# Mutations in a minibinder against a low-molecular-weight phosphatase

The target is the low-molecular-weight protein-tyrosine phosphatase from Haliangium ochraceum.

Target sequence: MTQPPSPSSSRNGLLFLSEGVSSSSQMAEGLARYIGPAHLAYHSASLITAPLHPLAVKAMREIGVDISEYRVKQIGEVDLGEISTVVKLYKKKRGTPRLPAGILSLSWPVGEPAKAGGDEEELLHTFRRTRDQIRELISRLF

Starting binder, the first parent sequence: MLKYKFSEEEIKKYEGKPDRFIELIKKYIDSLSEEELQTHKVRLRFYASNPEFFEKVFNFLEKAR

In silico complex, binder last:
Amino acid sequence: MTQPPSPSSSRNGLLFLSEGVSSSSQMAEGLARYIGPAHLAYHSASLITAPLHPLAVKAMREIGVDISEYRVKQIGEVDLGEISTVVKLYKKKRGTPRLPAGILSLSWPVGEPAKAGGDEEELLHTFRRTRDQIRELISRLF
Amino acid sequence: MLKYKFSEEEIKKYEGKPDRFIELIKKYIDSLSEEELQTHKVRLRFYASNPEFFEKVFNFLEKAR
């Protein structure tokens, strides 16, 4: 957390927030960095602690986006003072944190590919579908 | 679909009729779901945070004749 980082000090953070087991927010961060405007700062966080899912990494690598080095953060580790918008990738869930006033939110309830049945190949296919759903949603936002 | 598209022809139709144009815009906004309205609020915030946006607008205004 350095100060002052750059001449731009405007509140320009876009935080993708997921439950965490499927790394959906990390996939969304990677997609947003790939697709979105350069003036925004993209972040990801999870409601629970879980490792970065290897099939999320694989699905993203297939489209040329490398998220393998992304650090998985819980929402409490994110400086919400830098965040203007939170995108919630989970369905309504009891116990989710209340956001500070002034932060706008969007709800994009996507599925949880890590919870799908099937073998690894079938699971990867589900990760690909979730990746593509998130890609479409991000593209429409911008 | 319930969404208005403001073509050049539609804008010209309301030329000189500001009260009727305002009513059209109000009707369009009222037709939006809360989710759609929220999405537009987020987009506006993104545009407002873009320093290149304001620079381009100022450059356009300086060069207008």
């Amino acid at each position: 957390m350095t100060q002052p980082p750059s001449p731009s000090s405007s509140r320009n953070g876009l935080l993708f927030l997921s439950e965490g087991v499927s790394s959906s927010s990390q996939m969304a961060e990677g997609l947003a960095r790939y697709i979105g405007p350069a003036h925004l700062a993209y972040h990801s966080a999870s409601l629970i602690t879980a490792p970065l899912h290897p099939l999320a990494v694989k699905a993203m690598r297939e489209i040329g986006v490398d998220i393998s080095e992304y650090r998985v953060k819980q929402i409490g580790e994110v400086d919400l003072g830098e965040i203007s918008t939170v995108v919630k990738l989970y369905k309504k869930k009891r116990g989710t944190p209340r956001l500070p006033a002034g932060i706008l939110s969007l709800s994009w309830p996507v599925g949880e590919p890590a919870k799908a049945g099937g073998d690894e190949e079938e699971l990867l296919h589900t990760f690909r579908r979730t990746r593509d759903q998130i890609r479409e949603l991000i593209s429409r936002l911008f | 679909m319930l969404k208005y598209k403001f073509s050049e022809e539609e804008i010209k139709k309301y030329e000189g009729k500001p009260d009727r144009f305002i009513e059209l815009i109000k009707k369009y906004i009222d037709s939006l779901s809360e989710e759609e309205l929220q999405t537009h609020k987020v987009r506006l915030r993104f545009y407002a945070s873009n320093p290149e946006f304001f620079e381009k607008v100022f450059n356009f205004l300086e060069k207008a004749r």

Every structure and every outcome described here is computed by a model; none has been measured in an experiment.

## The loop at His39, and helix 3

Trial 1. What does N50H do in the loop after binder helix 4? In the parent sequence, binder Asn50 rests against the target's His39, and the mutation would set a second histidine beside it.

Prediction: the modelled interface deteriorates, and the parent sequence stays as it is. The model no longer settles on a reliable placement for the binder, so there are no new contacts to read. The old contact alone does not explain why histidine does worse here.

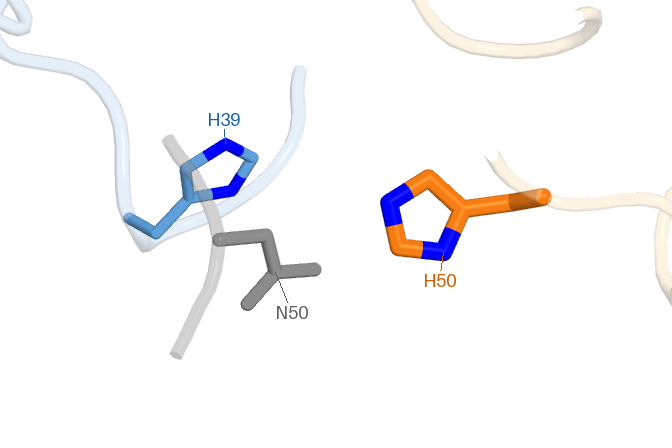
N50H, with the old side chain in gray, the new one in orange and the target's His39 in blue; the variant is laid onto the earlier design's pose. Here and below, any dashes link polar atoms that lie close in one sampled model; the description keeps to bonds found in a majority of the models.

Trial 2. Can a residue that never meets the target matter? Y28D, in binder helix 3, swaps a large aromatic side chain for a small, negatively charged one. Tyr28 has no lasting contact with the target.

Prediction: the mutant ranks much higher and becomes the new parent sequence. Asp28 does not reach the target either, but the binder settles differently. Binder Phe58 now lies against the target's Leu104, while binder Ser49 and Asn50 let go of His39. The benefit is presumably indirect, through the binder's own fold or placement, though the contacts cannot confirm that.

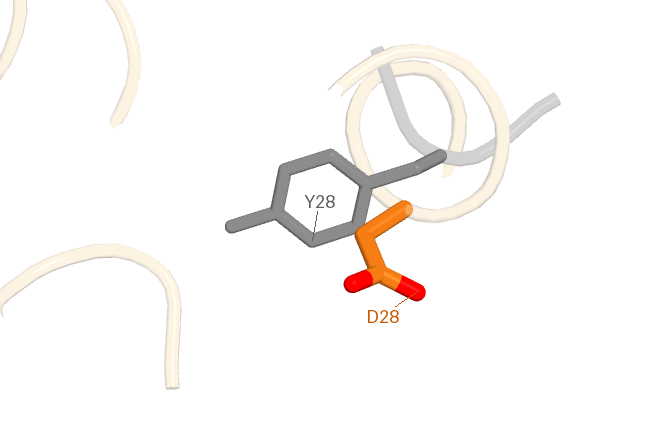
Y28D in binder helix 3, where no target residue is close enough to be drawn.

## The face of helix 4

Trial 3. Does the sign of the charge matter at the start of helix 4? E35K replaces an acid with a base. Glu35 makes only slight contact with the target's Ser107.

Prediction: binding strength is essentially unchanged, and the parent sequence is kept. Lys35 grazes Ser107 just as lightly, and binder Arg43 picks up a contact with the target's Leu141. Ser107 is uncharged, which may be why it shows little preference between the two.

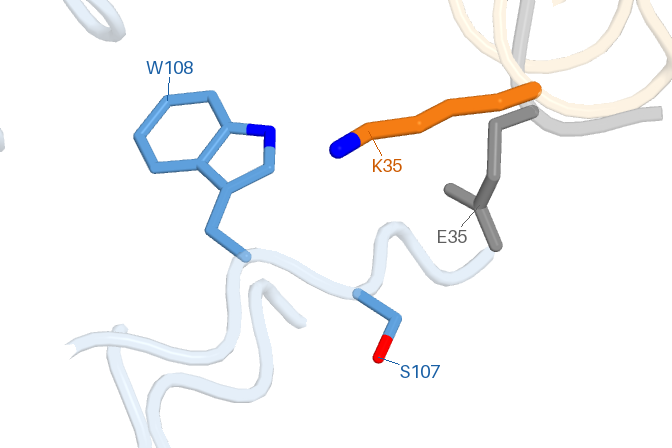
E35K, shown with the target's Ser107 and Trp108.

Trial 4. Is there space for an aromatic ring in the middle of helix 4? V42Y enlarges a compact, nonpolar residue. Val42 sits against the target's Thr85, Leu104 and Leu106.

Prediction: predicted affinity is far lower, so the parent sequence does not change. The model finds no dependable pose, and no contacts can be listed for Tyr42. The likely reason is size: a tyrosine is much bulkier than the valine that nestles among these three residues.

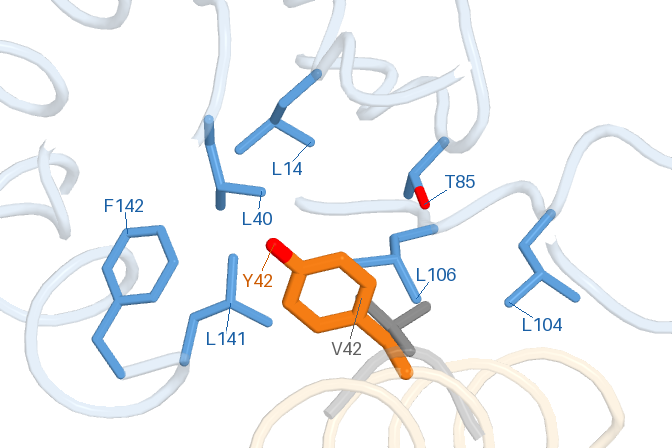
V42Y, shown with the target's Leu14, Leu40, Thr85, Leu104, Leu106, Leu141 and Phe142.

Trial 5. What does one added hydroxyl do at position 46? F46Y keeps the ring and adds a polar group. Phe46 lies against the target's Leu14, Leu40, Leu141 and Phe142, and its backbone hydrogen-bonds to His39.

Prediction: the mutation is predicted to weaken binding, and Phe46 remains. Tyr46 hydrogen-bonds to Ser84, Thr85 and the backbone of Gly13, and touches Asn12, Leu40 and Thr85, but it gives up Leu14, Leu141, Phe142 and the backbone bond to His39. Nearby, binder Gln38 loses its contacts with Ser105 and Leu106, while Glu35 and Val42 gain some. A polar group probably suits this largely greasy site poorly.

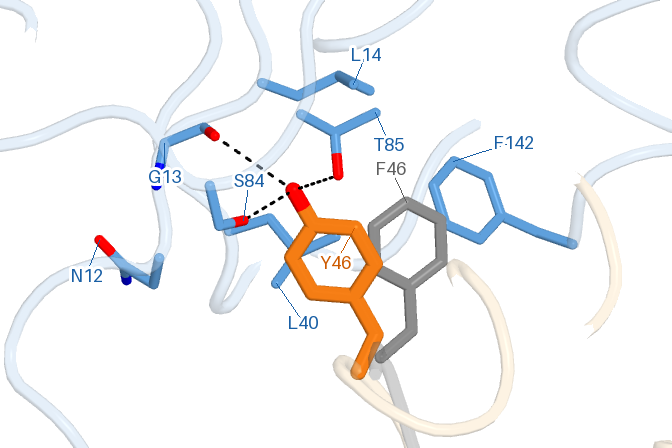
F46Y, shown with the target's Asn12, Gly13, Leu14, Leu40, Ser84, Thr85 and Phe142.

## Around Pro7 and Leu40

Trial 6. Will the loop accept a negative charge? A48D replaces a small, nonpolar residue that only brushes the target's Pro7.

Prediction: the mutant ranks lower, and the parent sequence is retained. Asp48 keeps no lasting contact with the target, and the whole binder moves in the model. A charged side chain has little to gain from a nonpolar neighbor such as proline, which may contribute.

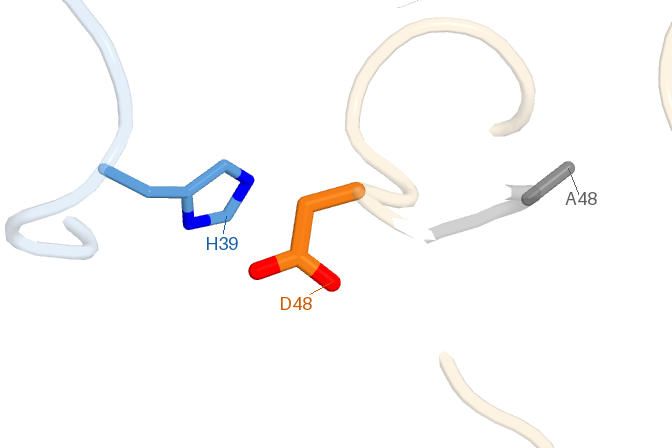
A48D, shown with the target's His39; the old binder is laid onto the new pose.

Trial 7. If a ring sits at position 46, would a larger one do better? F46W tests this against the same surroundings: Leu14, Leu40, Leu141 and Phe142 on the target, plus the backbone hydrogen bond to His39.

Prediction: the modelled interface gets worse, and Phe46 stays. Trp46 still covers all four nonpolar residues and adds a hydrogen bond to Thr85, but the bond to His39 disappears and the binder shifts. Binder Lys3 now bonds to the backbone of Arg140 and Phe54 meets Pro7, while binder Arg45 leaves Ser84 and comes near the target's Arg11, which is also positive. The larger side chain may simply be hard to accommodate.

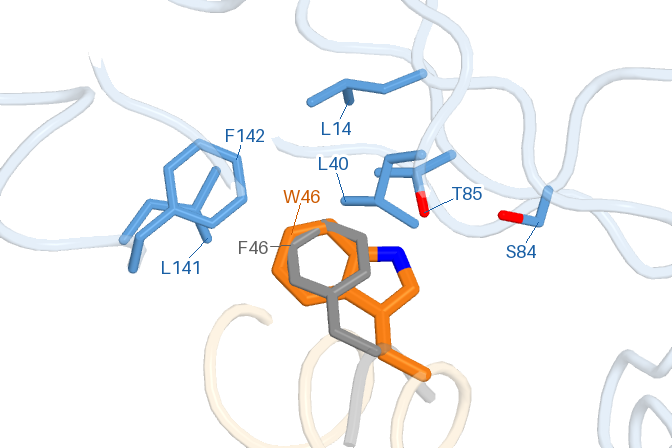
F46W, shown with the target's Leu14, Leu40, Ser84, Thr85, Leu141 and Phe142.

## Along the strand at Ser105, and back to the loop

Trial 8. How much does the side chain at position 38 contribute? Q38G removes it. Gln38 hydrogen-bonds to the backbone of the target's Ser105 and lies over Leu106.

Prediction: predicted affinity is lower, and Gln38 is kept. Gly38 retains only a faint contact with Leu106, and the binder changes position. Binder Val42 and Arg43 both reach Leu141, but Arg43 loses its bond to the backbone of Arg140. With no side chain, glycine probably leaves this stretch of the strand poorly covered.

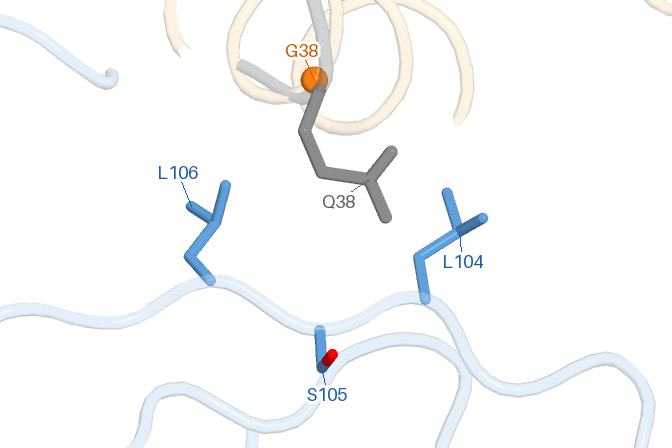
Q38G, shown with the target's Leu104, Ser105 and Leu106.

Trial 9. Does a long, nonpolar side chain help in the loop? S49M replaces a small polar residue that makes slight contact with the target's Pro7.

Prediction: the mutant ranks level with the parent sequence, which is not replaced. Met49 skims Pro7 and Ser8, and binder Phe54 comes to rest on Pro7. Contact this light probably counts for little, whichever side chain provides it.

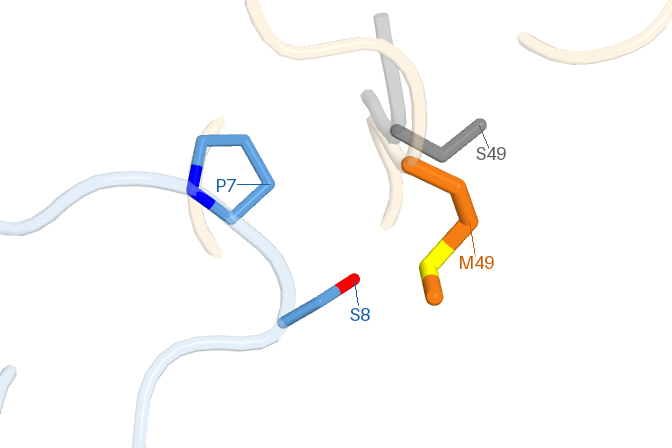
S49M, shown with the target's Pro7 and Ser8.

## The target's tail, Arg140 to Phe142

Trial 10. Can a nonpolar ring stand in for an arginine? R43F puts the question at binder Arg43, whose side chain hydrogen-bonds to the backbone of the target's Arg140 and Leu141.

Prediction: the mutation is predicted to weaken binding severely, and Arg43 remains. The model gives no trustworthy pose for the mutant, so its contacts are unknown. Phenylalanine's side chain cannot form hydrogen bonds of this kind, which is the likeliest cause.

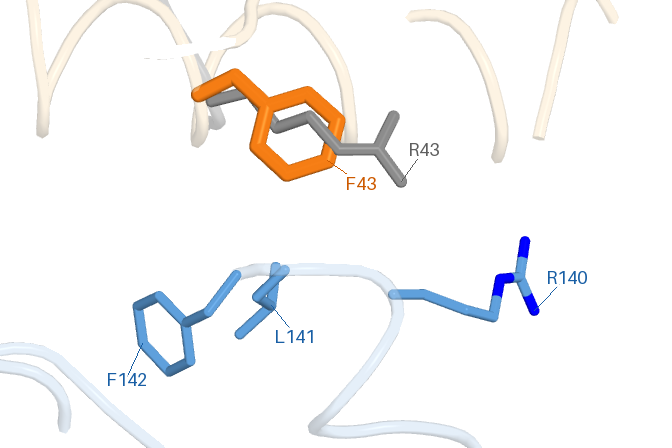
R43F, shown with the target's Arg140, Leu141 and Phe142.

Trial 11. What if position 46 stays nonpolar but gives up its ring? F46I offers a smaller, branched side chain where Phe46 touches Leu14, Leu40, Leu141 and Phe142 and bonds through its backbone to His39.

Prediction: the modelled interface improves, and Ile46 enters the parent sequence. It lets go of Leu14 but keeps Leu40, Leu141, Phe142 and the backbone bond to His39. Binder Arg43 also gains contact with Leu141. A compact, wholly nonpolar side chain seems to suit this site.

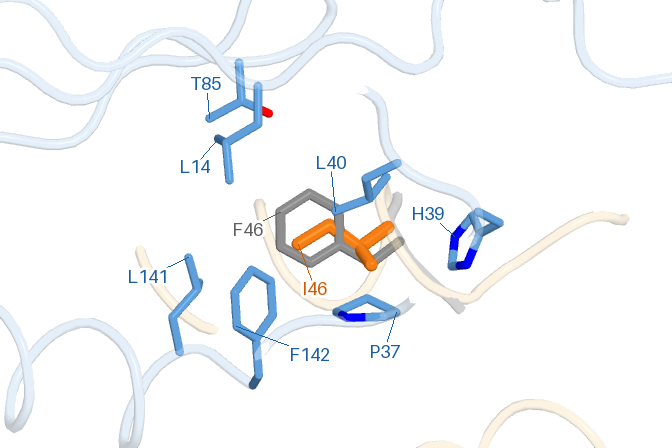
F46I, shown with the target's Leu14, Pro37, His39, Leu40, Thr85, Leu141 and Phe142.

## The Ser84 edge, and helix 2

Trial 12. Is the positive charge at position 45 needed? R45M removes it. Arg45 lies against the target's Ser84 and Leu104 and hydrogen-bonds to the backbone of Gly102.

Prediction: binding is expected to be about as strong as before, and the parent sequence keeps Arg45. Met45 holds on to Ser84 and Leu104 and adds Pro5 and Ser6, while binder Phe54 and Phe58 also reach Pro5. The extra nonpolar contact may make up for the lost hydrogen bond.

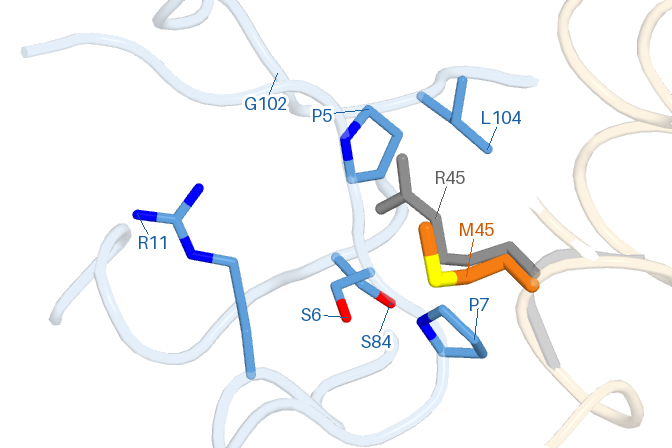
R45M, shown with the target's Pro5, Ser6, Pro7, Arg11, Ser84, Gly102 and Leu104.

Trial 13. Does a charge in helix 2 matter, away from the target? E10S exchanges an acid for a small, neutral residue. Glu10 has no lasting contact with the target.

Prediction: the mutant ranks higher and becomes the parent sequence. Ser10 does not touch the target either. The one visible gain is at binder Lys3, which now hydrogen-bonds to the backbone of the target's Arg140. How position 10 brings this about is not clear from the contacts.

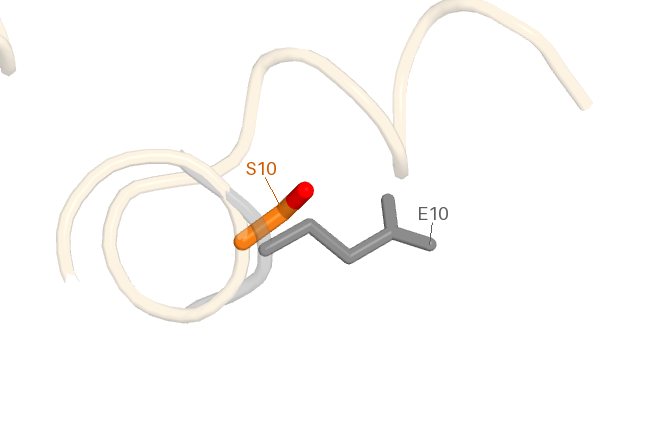
E10S in binder helix 2, where no target residue is close enough to be drawn.

## The loop, the strand and helix 1

Trial 14. Would a positive charge in the loop find a partner? S49K tries one at a residue that, in the current parent sequence, has no lasting contact with the target.

Prediction: predicted affinity stays about the same, and Ser49 is kept. Lys49 just reaches His39, and binder Glu55 now lies against the target's Gln3. There is no acidic partner among these contacts for the new charge to pair with.

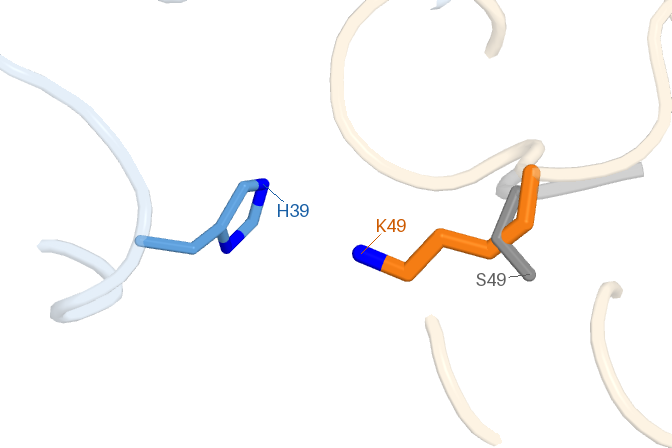
S49K, shown with the target's His39.

Trial 15. Can a lysine replace the glutamine facing the strand? Q38K changes the residue that hydrogen-bonds to the backbone of Ser105 and covers Leu106.

Prediction: the two rank about equally, and the parent sequence keeps Gln38. Lys38 makes only light contact with Ser105 and Leu106. Unlike glycine, it still has a long side chain to offer, which may be enough.

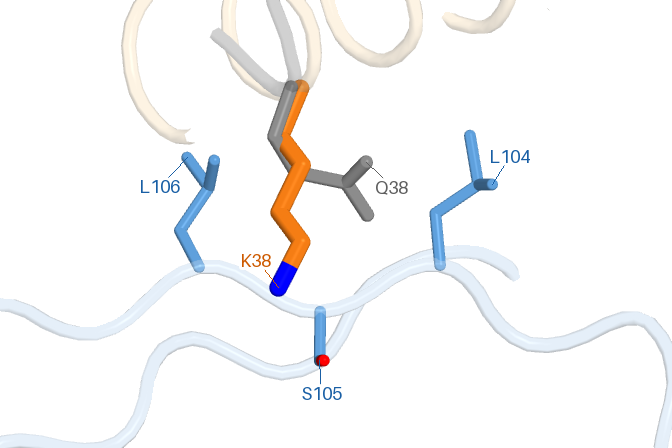
Q38K, shown with the target's Leu104, Ser105 and Leu106.

Trial 16. Is the tyrosine in helix 1 doing any work? Y4A trims it to a methyl group. Tyr4 has no lasting contact with the target.

Prediction: the modelled interface neither improves nor deteriorates noticeably, and Tyr4 stays. Ala4 makes no target contact either, which fits the flat result.

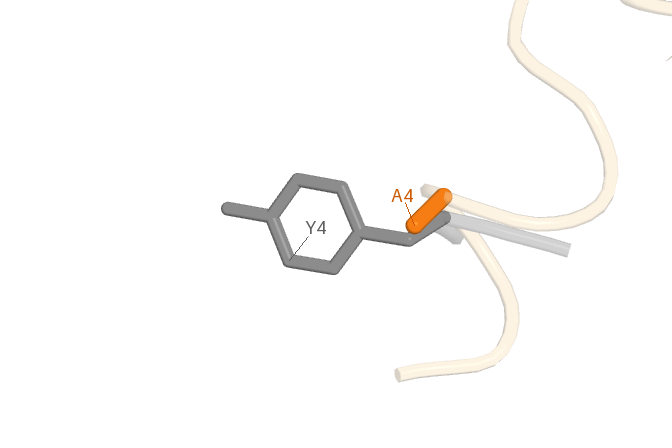
Y4A in binder helix 1, where no target residue is close enough to be drawn.

## The whole interface

The best design carries Y28D, F46I and E10S, and it ranks far higher than the starting binder.

Final sequence: MLKYKFSEESIKKYEGKPDRFIELIKKDIDSLSEEELQTHKVRLRIYASNPEFFEKVFNFLEKAR

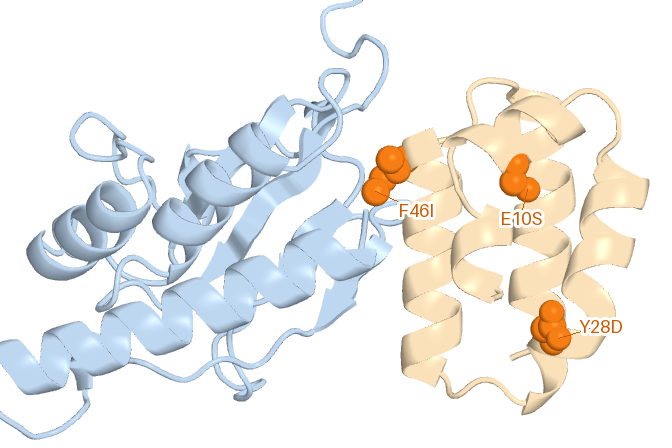
The whole final complex, with the target in pale blue, the binder in pale orange and the side chains that differ from the start as orange spheres.

The predictions favor a binder that lays one helix across the target's Leu104 to Leu106 strand and its tail. Position 42 wants a small, nonpolar side chain against Thr85, Leu104 and Leu106; tyrosine fares very badly. Position 43 favors arginine, bonded to the backbone of Arg140 and Leu141, over phenylalanine. Position 46 wants a compact, nonpolar side chain against Leu40, Leu141 and Phe142: isoleucine outranks phenylalanine, which outranks both tyrosine and tryptophan.

Elsewhere there is more freedom. Position 38 needs some side chain, since glycine does worse, but glutamine and lysine rank alike. Position 45 accepts arginine or methionine. In the loop, position 49 tolerates several side chains, while aspartate at 48 and histidine at 50 are best avoided. Binder Tyr47, beside Pro37 and bonded to the backbone of Phe142, and Phe58, on Leu104, also belong to the final interface, but neither was varied, so their importance is untested.

Finally, Y28D and E10S are predicted to help without touching the target, so residues outside the interface deserve attention too, even when the contacts cannot say why.